We began with a 94-residue helical minibinder, set against the ribosomal silencing factor RsfS from Bacillota.

This was the starting design: DEEGSASARFARMRAFLRYYFLSRERWRAEPESEDELAEIVRFRREARELWLQVVLRPPPGLDEEKAERLLRRALREGGEEALRELRELYRRAQ

And this was its target: MQEREILTLVAKAADDKRAEDVIALNMQGVSLVADYFVICHGNSDKQVQAIAREIKEKAHENELNVKRIEGLEEARWVLVDLGDVVAHIFHKDERDYYKLERLWGDAPHVDLSEVL

Predicted structure:
């Protein structure tokens, strides 16, 4: 599965669990570690966990390797690492605190309007 | 906690992003030239990338506590020497 298809899968999985403000950053030419970041948030610990678990389930259904999941129990900032795509699922109260998308503000955004 | 390393790395990642953001605020004095601006931008990009490599793709032999301290020092103080030490620590651990 190509990295753009993985990105689409992740964004759709997050949206299926009603993740808010789902954005994707094109990390190609910005980082050698991953091709895309997906950043979103949930409004509760349970929603954050549901989003992260849905991404994991959809990844497994498509035979993708989930390299790591971090922060799932705390549900304040969950990282789901699929290699080419890394998903960041924040609790709404933590997203503005870290401002992760500003840290990579030089990365172009991917238009998700036809995916979501 | 068996490899508390996964949880510890994520906690350090959160702490690092806070320090990175704060360090950026301390360097918000306007650069005096385009060359100085370019140096600041290059340094932050290199530190940001090295941090991703350390956190997301750590080699098994990496001294993670030392790596975190070096990265925090490099970003807080704007010190290329700390960044070079971190890069070498990562290289030797591969």
């Amino acid at each position: 599965m190509q990295e753009r298809e993985i990105l689409t899968l992740v964004a759709k999985a997050a949206d299926d669990k009603r993740a808010e403000d789902v954005i994707a950053l094109n990390m190609q030419g910005v980082s050698l570690v991953a091709d895309y970041f997906v950043i979103c948030h949930g409004n509760s610990d349970k929603q954050v966990q549901a989003i992260a678990r849905e991404i994991k389930e959809k990844a497994h259904e498509n035979e993708l390797n989930v390299k790591r999941i971090e922060g799932l129990e705390e549900a304040r900032w969950v990282l789901v690492d699929l290699g080419d795509v890394v998903a960041h699922i924040f609790h709404k109260d933590e997203r503005d605190y870290y401002k992760l998308e500003r840290l990579w503000g030089d990365a172009p955004h991917v238009d998700l309007s036809e995916v979501l | 906690d068996e490899e508390g390393s996964a949880s510890a790395r994520f906690a350090r990642m959160r702490a690092f992003l806070r320090y990175y953001f704060l360090s950026r605020e301390r360097w918000r004095a306007e650069p005096e030239s385009e060359d100085e601006l370019a140096e600041i931008v290059r340094f932050r990009r290199e530190a940001r990338e090295l941090w991703l490599q350390v956190v997301l793709r750590p080699p098994p032999g990496l001294d993670e506590e030392k790596a975190e301290r070096l990265l925090r020092r490099a970003l807080r103080e704007g010190g290329e020497e700390a960044l070079r030490e971190l890069r070498e620590l990562y290289r030797r651990a591969q």

Two helices made most of the contact. From the first, binder F10, M13, R14 and L17 gathered around target W77. From the second, binder L52 and L56 covered a hydrophobic patch that included target V33 and F37. Binder R45 and R48 formed salt bridges with target D106, and binder E49 hydrogen-bonded to target S31.

Every structure and outcome here was computed, with a prediction of the interface, not an experiment, settling each comparison. Each candidate carried two swaps and was judged against the best design so far, which I'll call the template. Swaps always refer to binder residues.

## Candidate 1

L17→I with R57→L was predicted to impair binding. L17 had rested against target W77 and L103, while R57, in a loop, had paired with target D81 and hydrogen-bonded to the backbone of target V33 and G83. A leucine side chain can make none of those polar links, which may have mattered, but the candidate could not be placed reliably on the target.

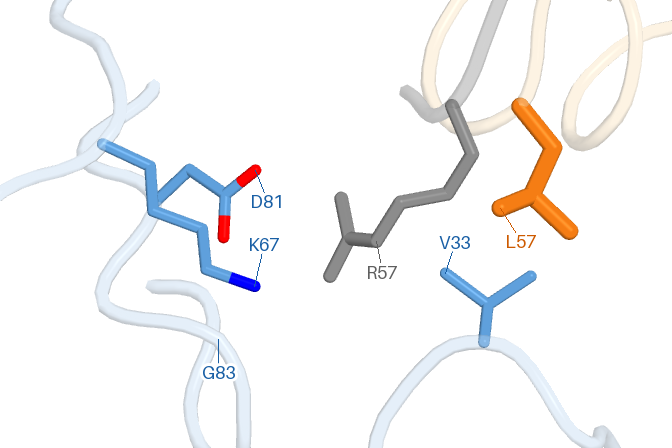
R57→L beside target V33, D81 and G83, with the old side chain gray, the new one orange and target residues blue. The close-ups each come from a single predicted structure, whose polar contacts are dashed; the text counts only contacts that most of the models share.

## Candidate 2

A6→N and F21→D left predicted binding about the same. In helix 1, F21 had lain against target K99 and R102, whereas aspartate found no lasting partner. In the opening loop, A6 had only grazed target E70, and asparagine now hydrogen-bonded to target E74. Perhaps gain and loss cancelled. The starting design remained the template.

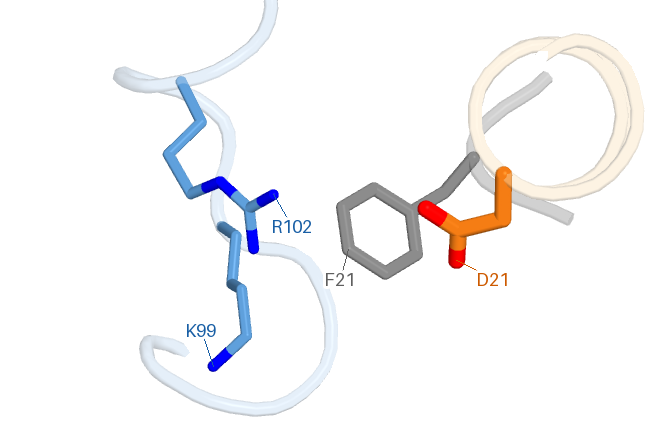
F21→D near target K99 and R102.

## Candidate 3

L52→F with E80→R gave a better predicted binder. In helix 2, leucine had touched target V33, F37 and W104. The larger ring kept the last two and reached target L100 and L103, while binder Q53 took over the contact with V33. Broader hydrophobic coverage was a plausible explanation, though R80, in helix 4 and without steady target contact, could have contributed indirectly. Both swaps entered the template.

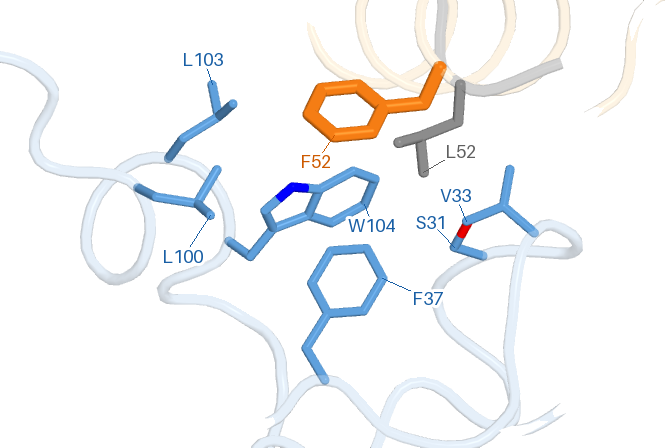
L52→F among target V33, F37, L100, L103 and W104.

## Candidate 4

With R18→K and Q53→I, we got a poorer predicted binder. Lysine, in helix 1, kept arginine's contact with target Y97 and added Y98. Isoleucine, in helix 2, only skimmed target V33, where glutamine had sat snugly. That loosening may have been the cost: a more hydrophobic side chain still has to reach its partner.

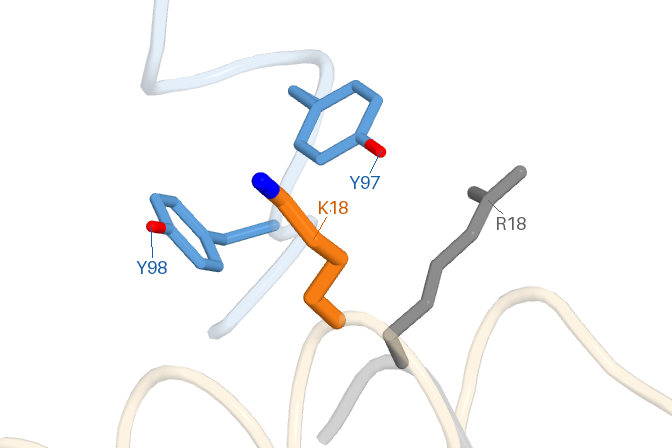
R18→K beside target Y97 and Y98.

## Candidate 5

The neighbouring swaps F52→L and Q53→V were predicted to impair binding. Leucine gave up target L100 and L103 and returned to V33, which valine scarcely reached. Binder W51 regained target W104, apparently without making up the difference. Either swap could have been responsible.

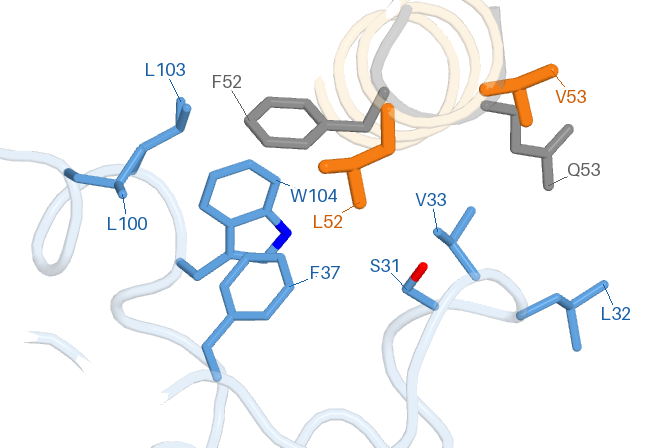
F52→L and Q53→V with target V33, F37, L100, L103 and W104.

## Candidate 6

R45→N and E49→F, both in helix 2, made a far poorer predicted binder. R45 had formed a salt bridge with target D106, and E49 had hydrogen-bonded to target S31 and the backbone of L32. No dependable arrangement emerged for the new complex. Asparagine lacks the charge and phenylalanine the hydrogen-bonding groups, so two polar anchors were probably lost together.

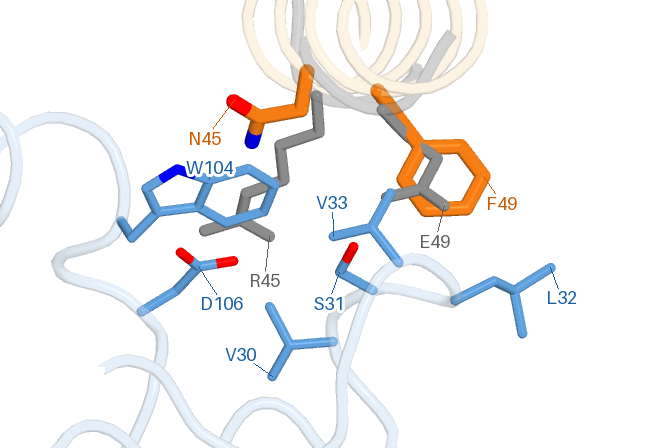
E49→F and R45→N, overlaid on the template's pose, near target S31, L32 and D106.

## Candidate 7

R9→L with E49→K was predicted to impair binding severely. In helix 1, R9 had sat close to the similarly charged target R68, a repulsion that leucine would remove. Lysine, however, cannot accept the hydrogen bonds that E49 had received from target S31 and L32. That made it the likelier cause, although there was no trustworthy pose to check.

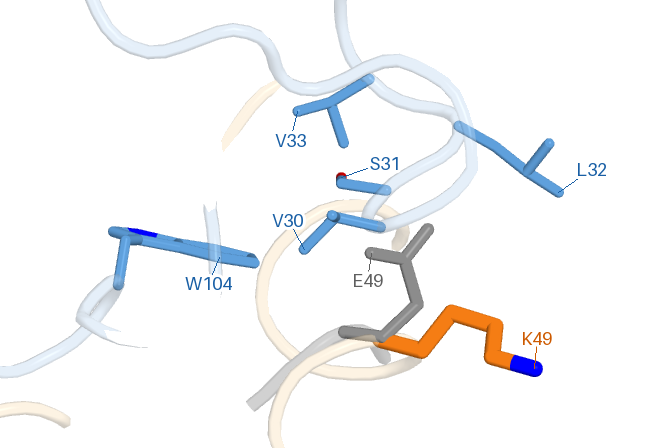
E49→K, superimposed on the template's pose, beside target S31, L32 and V33.

## Candidate 8

Combining M13→R and R48→L produced a much poorer predicted binder. M13 had leaned on target W77, but arginine held no stable contact. R48 had touched target L103 and W104, hydrogen-bonded to the L103 backbone and paired with D106, and leucine kept only W104. The binder shifted: its R44 and R45 moved onto target L103, while its F10 and R14 left target W77. The two local losses seemed to unsettle both helices.

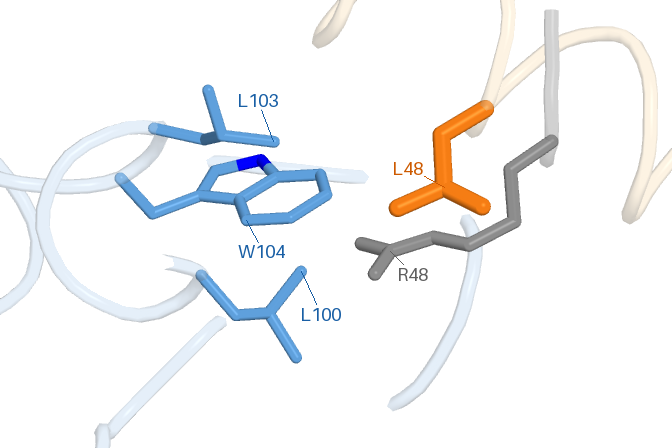
R48→L near target L100, L103 and W104, with the old binder laid onto the new pose.

## Candidate 9

Y19→L together with F52→L was predicted to impair binding greatly. Leucine at 52 again exchanged target L100 and L103 for V33, and binder Q53 lost its hold there. Position 19, in helix 1, had no consistent target contact before or after. The contacts did not explain so large a drop.

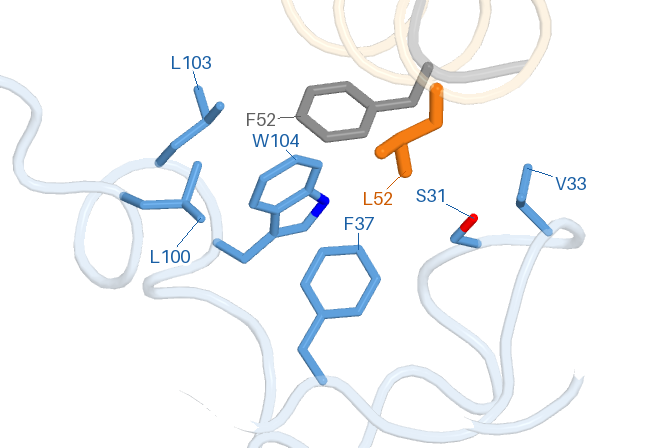
F52→L among target V33, F37, L100, L103 and W104.

## Candidate 10

L17→P and E68→D were predicted to improve binding. In the template, L17 had touched target W77, Y98 and L103. Proline kept only Y98, while binder F16 settled against target L103. Position 68, in helix 3, stayed out of the interface. Proline usually disrupts a helix, and here it may have allowed a useful local adjustment, but neither swap was tested alone. Both were carried forward, joining F52 and R80.

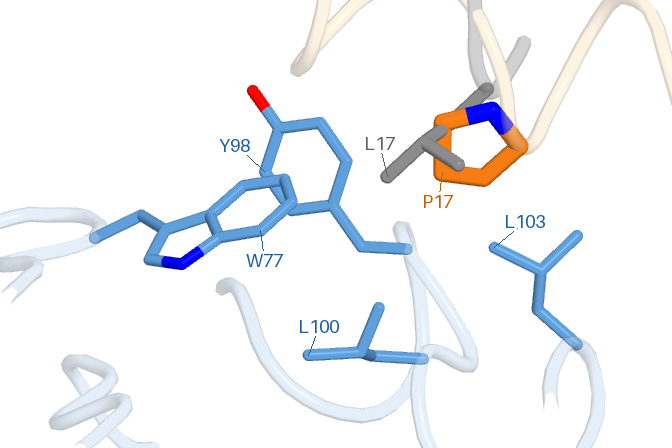
L17→P beside target W77, Y98, L100 and L103.

## Candidate 11

F21→Y with E49→W yielded a poorer predicted binder than the new template. Tyrosine stayed on target K99 and hydrogen-bonded to its backbone, but lost phenylalanine's contacts with target R102 and L103. Tryptophan lay against target S31 without glutamate's hydrogen bonds, and a backbone hydrogen bond between binder V55 and target R68 also disappeared. The added bulk apparently did not replace what was lost.

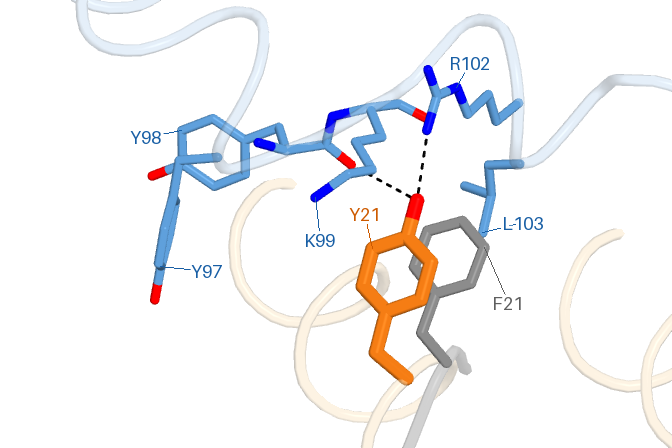
F21→Y near target K99, R102 and L103.

## Candidate 12

The pair R14→A and F52→L was predicted to impair binding. Alanine, in helix 1, still touched target W77 and Y98 but could not keep arginine's salt bridge to target E74. Leucine withdrew from target L100 and L103 and replaced binder Q53 at target V33. Binder P17 and W51 picked up target L103 and W104, respectively, which seemingly fell short of compensating.

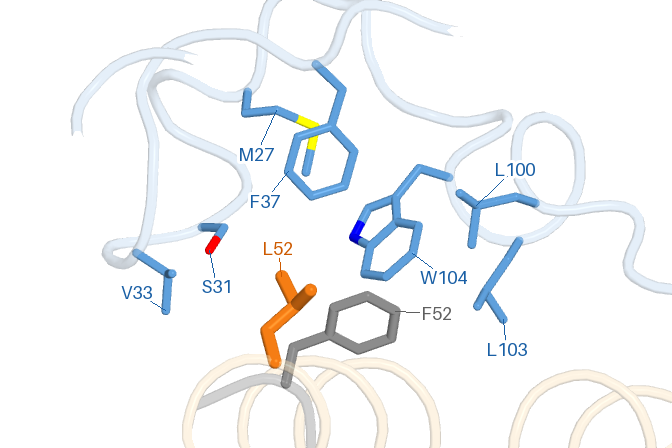
F52→L with target M27, V33, F37, L100, L103 and W104.

## Candidate 13

S7→N and R48→E left us with a far poorer predicted binder. S7, in the opening loop, had hydrogen-bonded to target E70, and R48 had engaged target L103, W104 and D106. The candidate's placement was too uncertain to read new contacts. Still, glutamate in the old position would have put a negative charge near target D106, plausibly turning attraction into repulsion.

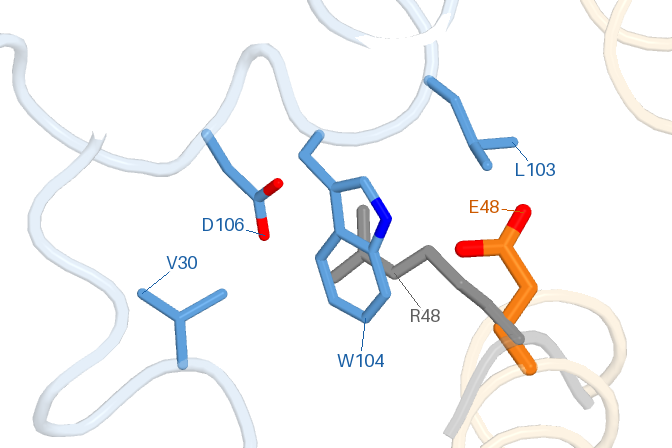
R48→E, overlaid on the template's pose, near target L103, W104 and D106.

## Candidate 14

R45→Q with F52→D was predicted to impair binding sharply, and no convincing pose was found. Glutamine removed the charge that had paired with target D106. Aspartate replaced a ring nestled among target F37, L100, L103 and W104. Burying a charge in such oily surroundings is costly, so either swap could have done harm.

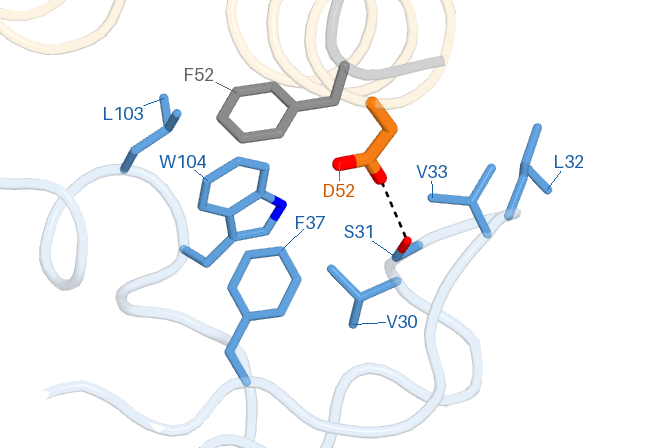
F52→D among target V33, F37, L103 and W104.

## Candidate 15

From R14→L and E49→Q came a much poorer predicted binder, with no reliable placement. R14 had paired with target E74 and rested on W77 and Y98, and leucine could offer only the nonpolar part of that. Glutamine resembles glutamate in shape but is neutral, so it may have held target S31 and L32 less well. The two effects could not be separated.

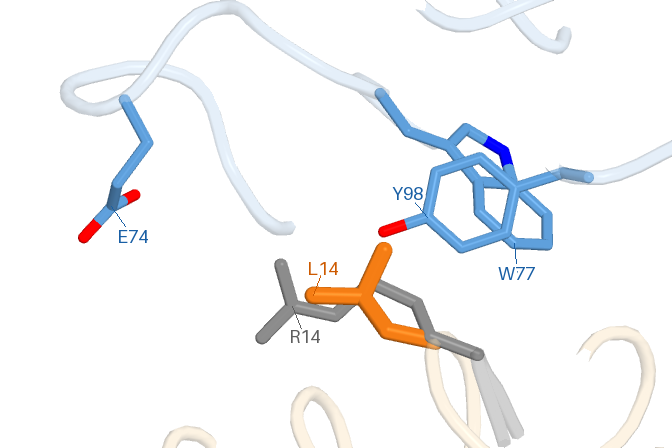
R14→L beside target E74, W77 and Y98.

## Candidate 16

G4→N plus F21→E was predicted to impair binding. G4, in the opening loop, had merely brushed target G71, L72 and E73, while F21 had lain across target K99, R102 and L103. Neither replacement kept a steady contact, though binder F52 gained target V33. Losing the ring may have hurt, but aspartate there had been tolerated with a different partner swap and template.

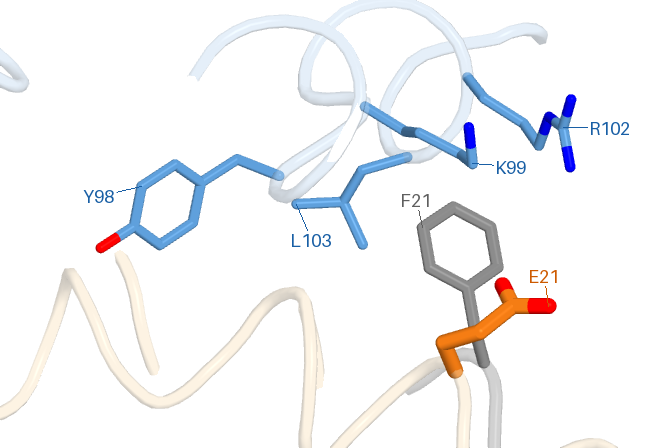
F21→E near target Y98, K99, R102 and L103.

## Candidate 17

W27→R with F52→L gave a better predicted binder. Position 27, in a loop, had no lasting target contact in either form. Leucine made its familiar trade of target L100 and L103 for V33, while binder Q53 and V55 lost their links to target V33 and R68. Elsewhere, binder S5 gained hydrogen bonds to target E73 and E74, and binder A6 a backbone hydrogen bond to E74. Those may have helped, though the contacts did not reveal how the swaps brought them about. Both swaps were kept.

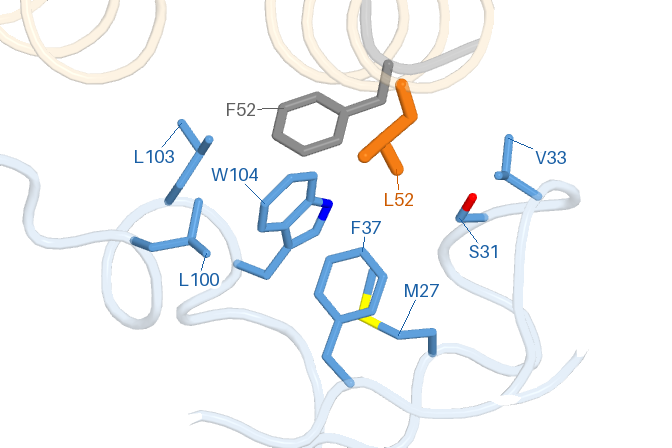
F52→L surrounded by target M27, V33, F37, L100, L103 and W104.

## The design and its target

Candidate 17 was the best overall, and a far better predicted binder than the start. It carried L17→P, W27→R, E68→D and E80→R, with position 52 back at leucine. Of those four new residues, only P17 steadily touched the target.

Here is its sequence: DEEGSASARFARMRAFPRYYFLSRERRRAEPESEDELAEIVRFRREARELWLQVVLRPPPGLDEEKADRLLRRALREGGREALRELRELYRRAQ

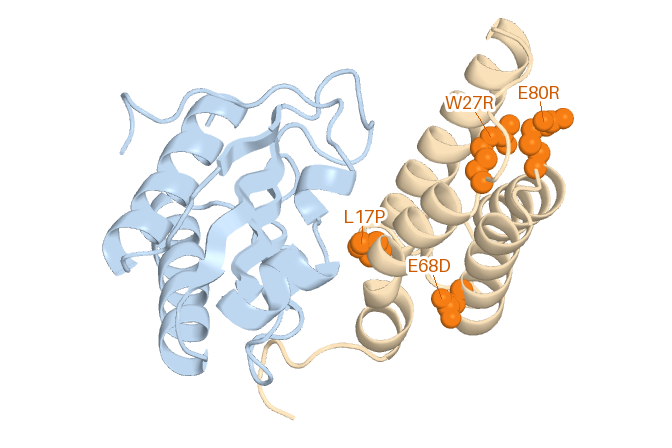
The whole final complex, with the target pale blue, the binder pale orange and side chains that differ from the start as orange spheres.

So what did this target want? The predictions favored hydrophobic side chains across its nonpolar surface: binder F10 on target W77 and L79, binder F16, P17, Y20 and F21 around target L103, and binder W51, L52 and L56 over target W104, F37 and V33. Position 52 accepted leucine or phenylalanine, and which fared better depended on the accompanying swaps.

Around that surface, they favored specific polar partners: binder R45 and R48 for target D106, binder E49 for target S31 and L32, and binder R57 for target D81. They also favored keeping binder R14 beside target W77, and small hydrogen-bonding residues in the opening loop near target E70, E73 and E74.

The predictions argued against replacing those arginines or E49, putting a charge at 52, or placing isoleucine or valine at 53. Because the swaps came in pairs, each of these lessons remained an inference.